# Mutations in a minibinder against a Roadblock/LAMTOR2 domain

The target was a Roadblock/LAMTOR2 domain-containing protein from Cyclorrhapha.

Target sequence: MMHNIFHPVPVHIWSKRTIAYVEEVYRQIQQKPDIADIMILNSKGNPIKTTMEKSEAIQFAGLYESLRDKATMGLQKIDPTDEITMLRIRTTKNESLIVPDGKITVVVIQNAKDLYCK

Starting binder sequence: DLFPKGDKITVIFETKKLGPIPVVLKDKNGNPANYSSDAIKSHVEVDTKDGKPYWITYLEPAPDLN

Modelled complex:
């Protein structure tokens, strides 16, 4: 039972609602074609489960935190009662969908070949 | 590399109350790209320098002017 090596924080801190939400997000992602990578971030923005190489996951997590901070600041100026539900980043190489929710953030990365290639 | 050097990056976020909102991107001086010096309320420019993208918050919608 070694599948929890990416959870240094005791699992009992995670509510059953959080675990069920992660499973639902995974189910929805599995229905989408051409998923290249998946990454789960904790509340501090650190990767806790990922299919990505570790160095790439850490790099992405840092970039996502910077983006989230800027987007949050802008949203607070428009409507401080609103909150971000999704962030999308598209490049010529890939498209990343980032879904923050309370204690975790789910990142889904798709290869750009399905977006541009023909 | 997730963010190829010199690549255009499209960033969009969605909120509970609003639909997709593109992130407005400016250079390090806060200026829009090569267009005009007119007031820019919603201008999208993405540049990657030194392998890092520049991120700018979305400018406010205009309804406060009415």
């Amino acid at each position: 039972m070694m599948h929890n090596i990416f959870h240094p924080v005791p699992v009992h801190i995670w509510s059953k609602r959080t675990i069920a939400y992660v499973e639902e997000v995974y189910r929805q992602i599995q229905q989408k074609p051409d998923i290249a990578d998946i990454m789960i971030l904790n509340s501090k923005g650190n990767p806790i489960k990922t299919t990505m190489e570790k160095s790439e996951a850490i790099q992405f997590a840092g970039l996502y935190e910077s983006l989230r901070d800027k987007a949050t600041m802008g949203l607070q100026k428009i409507d401080p009662t609103d909150e971000i539900t999704m962030l999308r980043i598209r490049t010529t190489k890939n498209e990343s969908l980032i879904v923050p929710d309370g204690k975790i953030t789910v990142v889904v990365i798709q290869n750009a070949k399905d977006l541009y290639c023909k | 590399d997730l963010f190829p050097k010199g690549d255009k990056i499209t960033v969009i976020f969605e909120t509970k109350k609003l639909g997709p909102i593109p992130v407005v991107l400016k250079d390090k001086n806060g200026n829009p790209a090569n267009y005009s010096s007119d007031a820019i309320k919603s201008h999208v420019e993405v540049d990657t320098k030194d392998g890092k993208p520049y991120w700018i918050t979305y400018l406010e919608p205009a309804p406060d002017l009415n």

All structures and effects on binding described here were computed, so they are plausible estimates rather than measurements.

## Trial 1: D7F+K17R

The binder carrying D7F+K17R ranked lower than the starting design. Both original loop residues made polar contacts: D7 hydrogen-bonded to target T92, while K17 formed a salt bridge with target D79 and hydrogen bonds to T81 and D82. Phenylalanine cannot replace a carboxylate's hydrogen bonds, but the variant could not be placed reliably on the target, so neither mutation could be singled out.

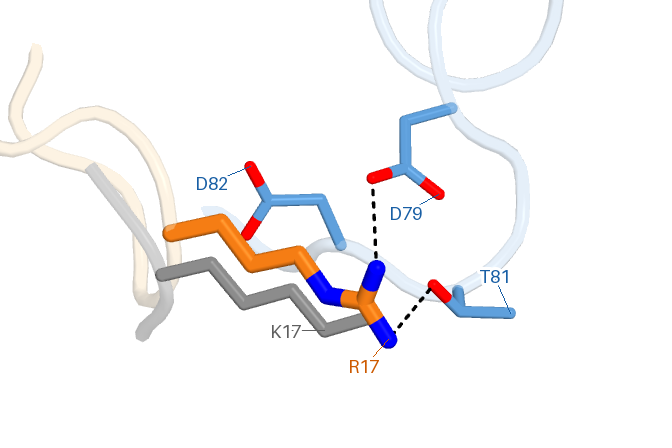
K17R beside target D79, T81 and D82, with the old side chain in gray, the new one in orange and target residues in blue. In every panel, a dashed line is a polar contact in that particular model; only those that persist from model to model count as bonds in the text.

## Trial 2: F13Y+T15N+K17E

With F13Y+T15N+K17E, predicted binding was weaker than for the starting design. In the binder's first strand, F13 had rested against target A71 and L87, and T15 against L75 and D82. The new pose was uncertain. Added polarity near hydrophobic residues may have been costly, as may an acid where binder K17 had paired with target D79.

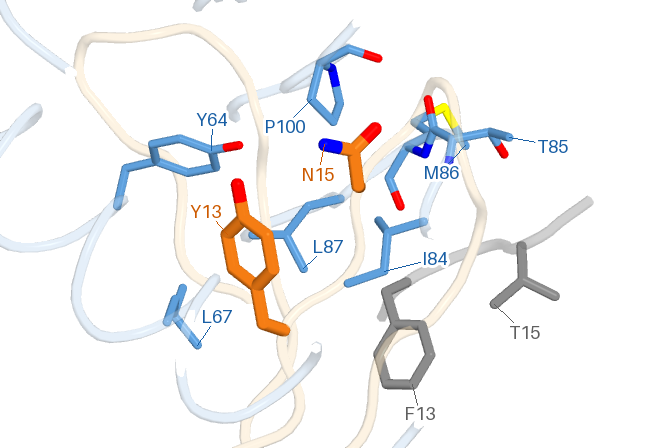
F13Y and T15N, overlaid on the earlier pose, with target Y64, L67, I84, L87 and neighbors.

## Trial 3: T10E+K17N

T10E+K17N ranked about level with the starting design and was not kept. Binder T10 had paired with target R90 through the backbone, which glutamate could also do, whereas asparagine lacks the charge for K17's salt bridge. No dependable pose emerged to show what became of either contact.

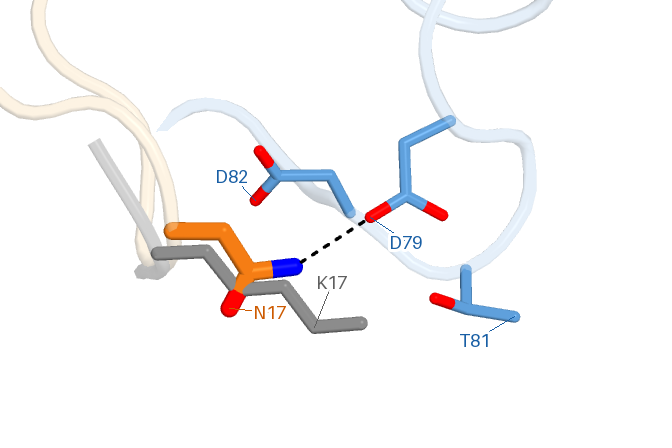
K17N with target D79, T81 and D82.

## Trial 4: T10E

On its own, T10E left predicted binding essentially unchanged, and the starting design remained the best so far. The backbone hydrogen bond to target R90 survived, as expected for strand pairing that does not involve the side chain. Since this variant had a defined pose, the uncertainty in the previous trial probably came with K17N.

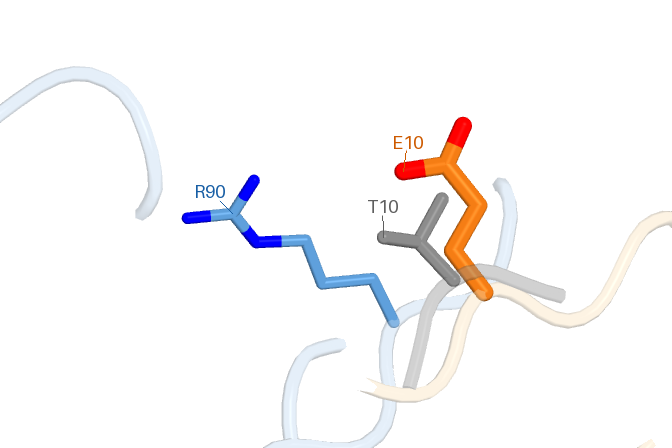
T10E next to target R90.

## Trial 5: Y35L+T57F

Y35L+T57F ranked far higher and became the best design so far. Neither original residue had made a consistent contact with the target. Now L35, in a binder loop, settled against target L63, L67 and I89, and F57, in the fourth strand, lay on target L67, K70 and A71. Binder F13 also reached L67, while binder L2 picked up target Q59 and binder L18 target I78.

The likely explanation was that nonpolar side chains now closed around target L67 and buried a greasy face of its helix. The two mutations arrived together, so their shares could not be separated.

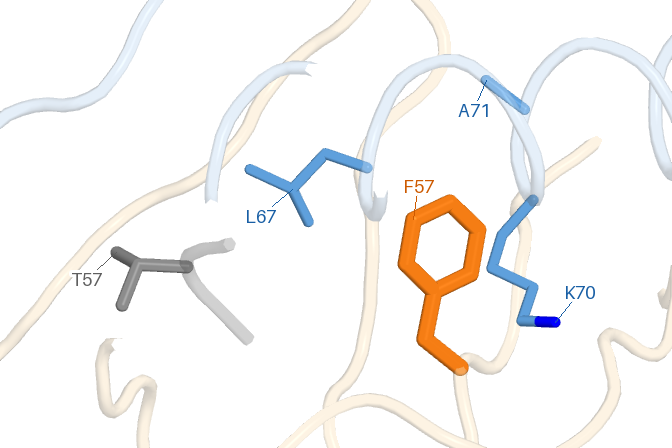
T57F with target L67, K70 and A71, the old binder overlaid on the new pose.

## Trial 6: E45Q

E45Q was computed to be unfavorable and was dropped. E45, in the binder's third strand, had only grazed target K77, and glutamine found no lasting partner. Nearby, binder I40 lost contact with target K70, and binder V46 with K77. The negative charge may have helped hold this strand near those lysines, even without a salt bridge.

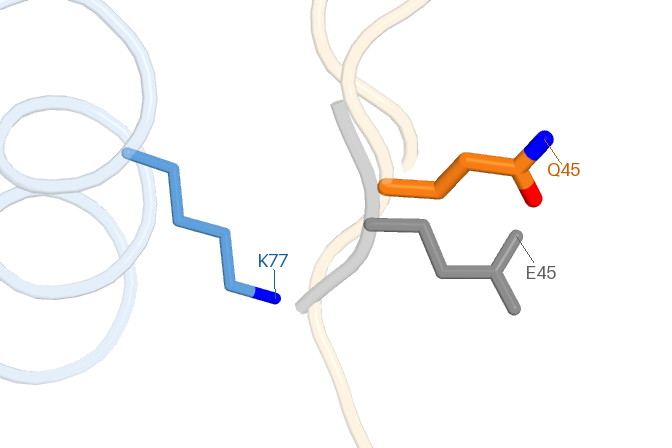
E45Q near target K77.

## Trial 7: L2R+E45D+F57V

For L2R+E45D+F57V, predicted binding was far weaker than for the best design so far. Binder L2 had touched target Q59 and F60; arginine kept F60, reached M52 and I109, and formed salt bridges with target D37 and E56. However, binder D45 made no stable contact, and V57 merely brushed target L67 where phenylalanine had covered L67, K70 and A71. Binder I40 also came away from that helix. Lost helix packing plausibly outweighed the new charge pairs, though the trial isolated none of the mutations.

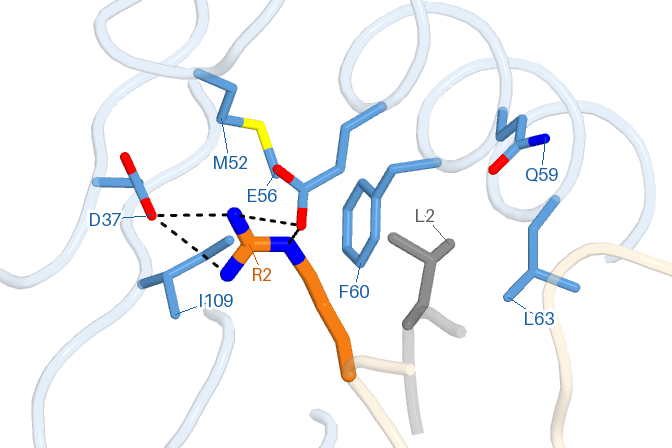
L2R among target D37, M52, E56, Q59, F60, L63 and I109.

## Trial 8: I12F+K16R+W55M

I12F+K16R+W55M made little difference to the ranking and was not carried forward. Binder F12 kept the backbone pairing with target R88 and added packing against R88 and R90. R16 preserved the salt bridge to target E83. M55 covered target A71, G74 and L75 as tryptophan had, but fell short of I78. Small gains and losses may have cancelled, or each mutation may have been nearly neutral.

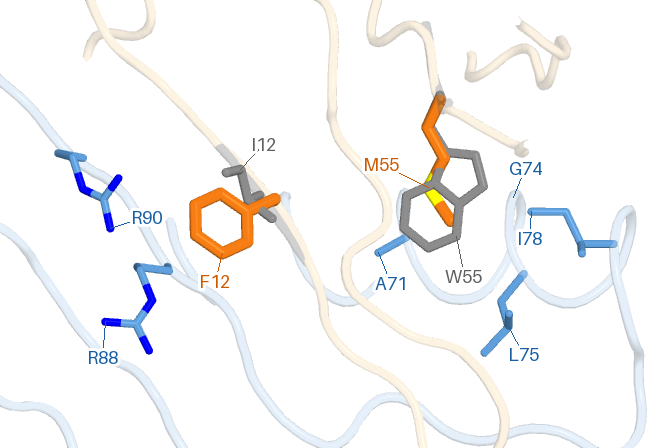
W55M and I12F with target A71, G74, L75, I78, R88 and R90.

## Trial 9: F3L

F3L ranked lower, so phenylalanine stayed. From the binder's N-terminal loop, the ring had spanned target L63 on the helix and I89 and T91 on the strand. Leucine reached only L63, and binder S42 also lost a backbone hydrogen bond to target K70. Hydrophobicity alone seemed insufficient here, and the larger, flat ring probably filled the space better.

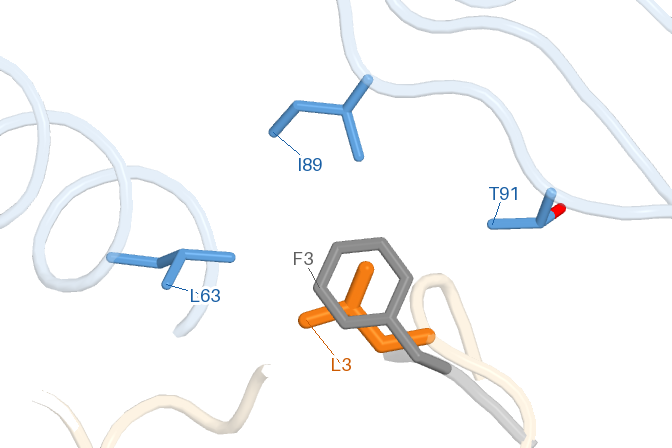
F3L with target L63, I89 and T91.

## Trial 10: K41A

K41A strengthened predicted binding and joined the best design so far. The lysine, in the binder's third strand, had made only glancing contact with target K70. Alanine sat against target S66 and formed a backbone hydrogen bond to it. Removing a long, positive side chain near another lysine probably let the strand fit the helix more closely. Elsewhere, binder F3 exchanged its contacts with target I89 and T91 for F60.

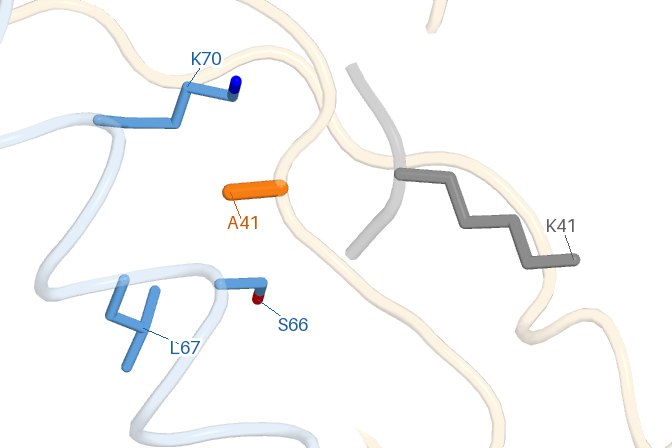
K41A with target S66, L67 and K70, the old binder overlaid on the new pose.

## Trial 11: S37K

S37K was computed to be roughly neutral and was set aside. Serine and lysine both leaned on target Q59 from this binder loop, and the added length and charge found no new partner.

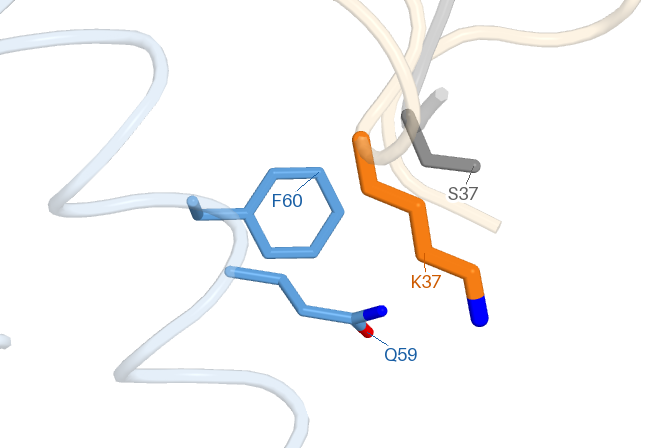
S37K beside target Q59 and F60.

## Trial 12: S42E

With S42E the ranking hardly moved, and serine was retained. An acid in the binder's third strand might have paired with target K70, but glutamate, like serine, only skimmed it. New contacts from binder T15 to target E83 and from binder A41 to K70 brought no evident benefit.

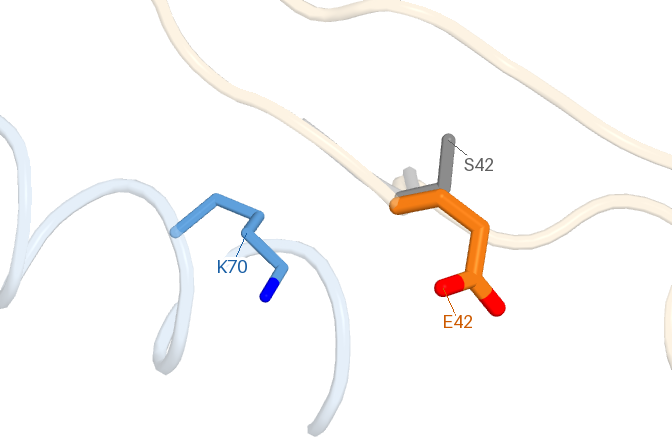
S42E near target K70.

## Trial 13: P4E

P4E ranked higher and was carried forward. Proline, in the binder's N-terminal loop, had rested against target K93. Glutamate kept that contact and added a salt bridge, and binder F3 regained target T91. Either the charge pair or release of the loop from proline's restricted backbone could have helped, and this trial could not distinguish them.

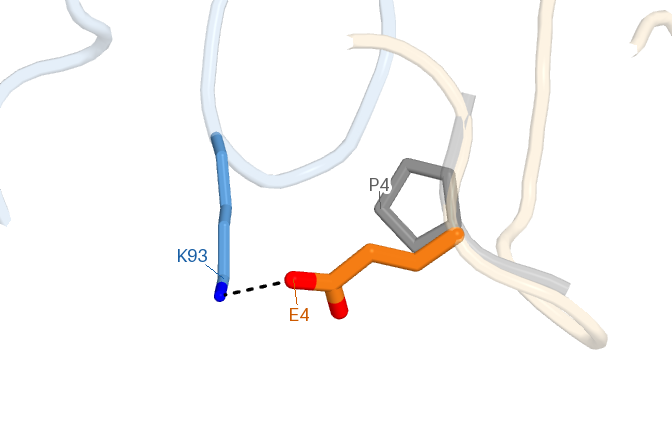
P4E beside target K93.

## Trial 14: F13L+S37K+W55L

The combination F13L+S37K+W55L was computed to be favorable and became the best design so far. Binder L13 held on to target A71, I84 and L87 but gave up L67 and R68. L55 touched only target G74, where tryptophan had also reached A71, L75 and I78. K37 now contacted target F60 as well as Q59.

Elsewhere, binder L2 gained a backbone hydrogen bond to target N94, and binder V11 and K17 came against target L87 and T81, respectively. Trimming two bulky aromatics may have let the whole binder seat better. S37K had been neutral alone, which hinted at the leucines, but that test preceded P4E and did not settle the credit.

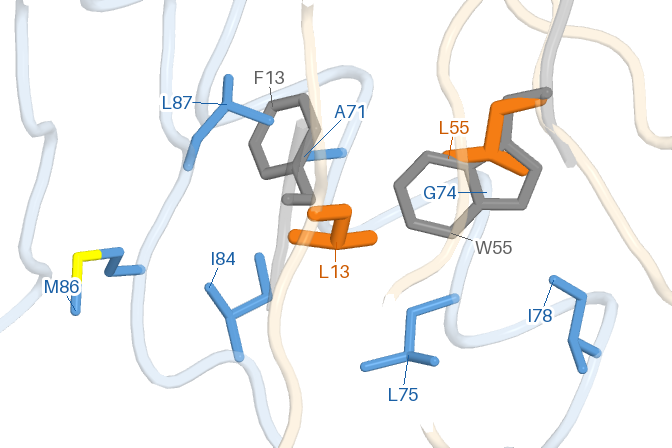
F13L and W55L with target A71, G74, L75, I78, I84, M86 and L87.

## Trial 15: D7H+T15Y+K37Q

D7H+T15Y+K37Q weakened predicted binding and was discarded. Binder H7 still hydrogen-bonded to target T92, though without aspartate's packing, and Q37 kept the contacts with target Q59 and F60. Y15 gave up threonine's hydrogen bond to target D82 for one to the backbone of A71. Alongside it, binder L13 lost target I84, and binder K16 its salt bridge to E83. Crowding by tyrosine at the end of the first strand was a reasonable suspect, although it was not tested alone.

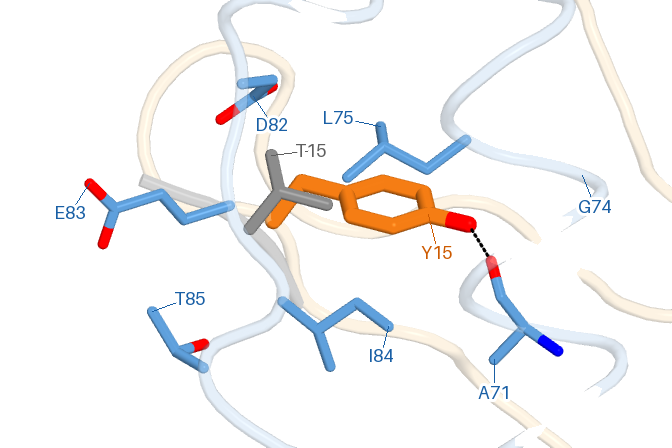
T15Y among target A71, L75, D82, E83, I84 and neighbors.

## Trial 16: K8L

K8L ranked about the same as the best design so far and was not adopted. In this binder loop, both lysine and leucine stayed at the fringe of target R90, T91 and T92, so a hydrophobic side chain apparently had little to bury.

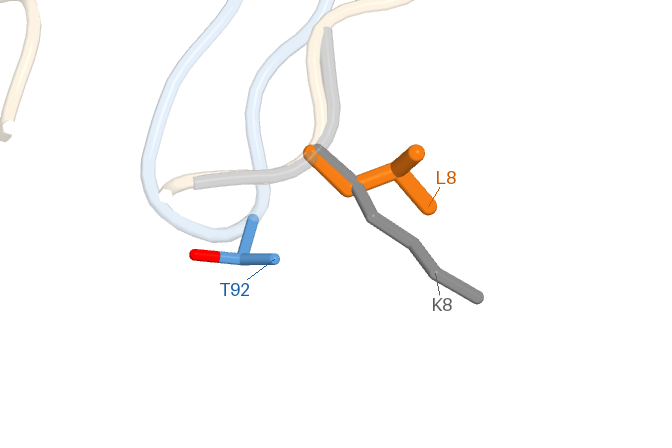
K8L near target T92.

## Trial 17: E4K

After E4K, predicted binding was about unchanged, and glutamate stayed. The mutation replaced the salt bridge to target K93 with a close approach of like charges, so the contacts did not explain the result. It suggested that the earlier gain from P4E owed more to removing proline than to pairing charges.

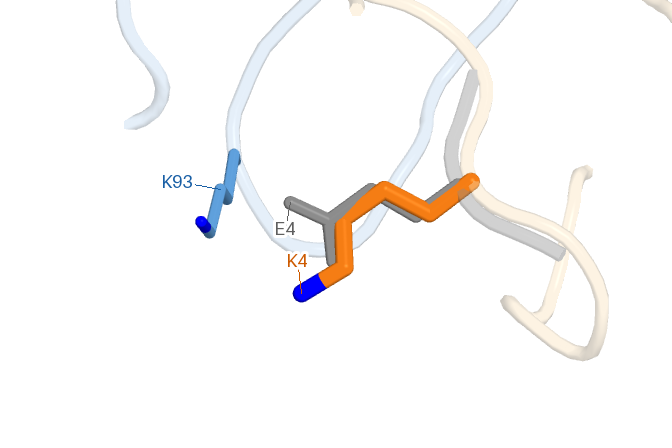
E4K beside target K93.

## The final design: P4E+F13L+Y35L+S37K+K41A+W55L+T57F

The best design overall came from trial 14 and ranked far higher than the starting design, with a confidently predicted interface.

Final binder sequence: DLFEKGDKITVILETKKLGPIPVVLKDKNGNPANLSKDAIASHVEVDTKDGKPYLIFYLEPAPDLN

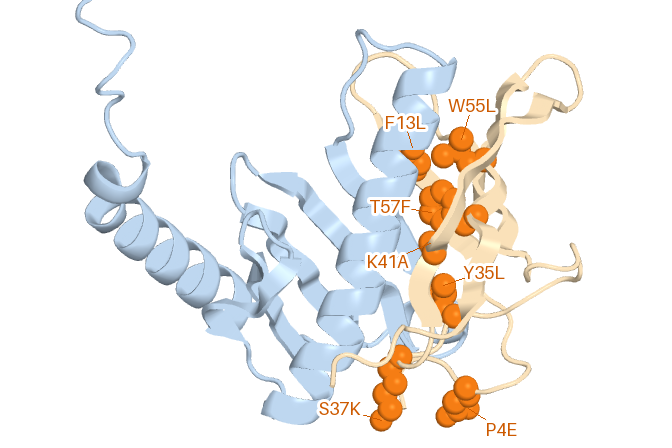
The final complex, with the target in pale blue, the binder in pale orange and side chains that differ from the start as orange spheres.

## What the predictions favored

The predictions favored a binder that paired with the target's strand while covering the adjacent helix. Binder T10, I12 and E14 made backbone hydrogen bonds along target T85 to R90, and positions 10 and 12 appeared tolerant of other side chains. Polar residues secured both ends: binder D7 at target T92, and a small T15 followed by K16 and K17 at the target's acidic loop around D82 and E83.

On the helix, the largest gain came with leucine at binder position 35 and phenylalanine at 57, around target L63, L67 and A71. The predictions also preferred an aromatic ring at binder position 3, alanine at 41, glutamate at 45 and a flexible residue over proline at 4. Leucines at 13 and 55, introduced with K37, fared better than large aromatics.

The changes to avoid were shrinking binder F3 or neutralizing E45 and, on the less certain evidence of combined mutations, shrinking F57, enlarging T15 or replacing D7 or K17. New salt bridges were a poor guide to predicted binding, which seemed to depend more on close nonpolar fit against the helix with the strand pairing intact.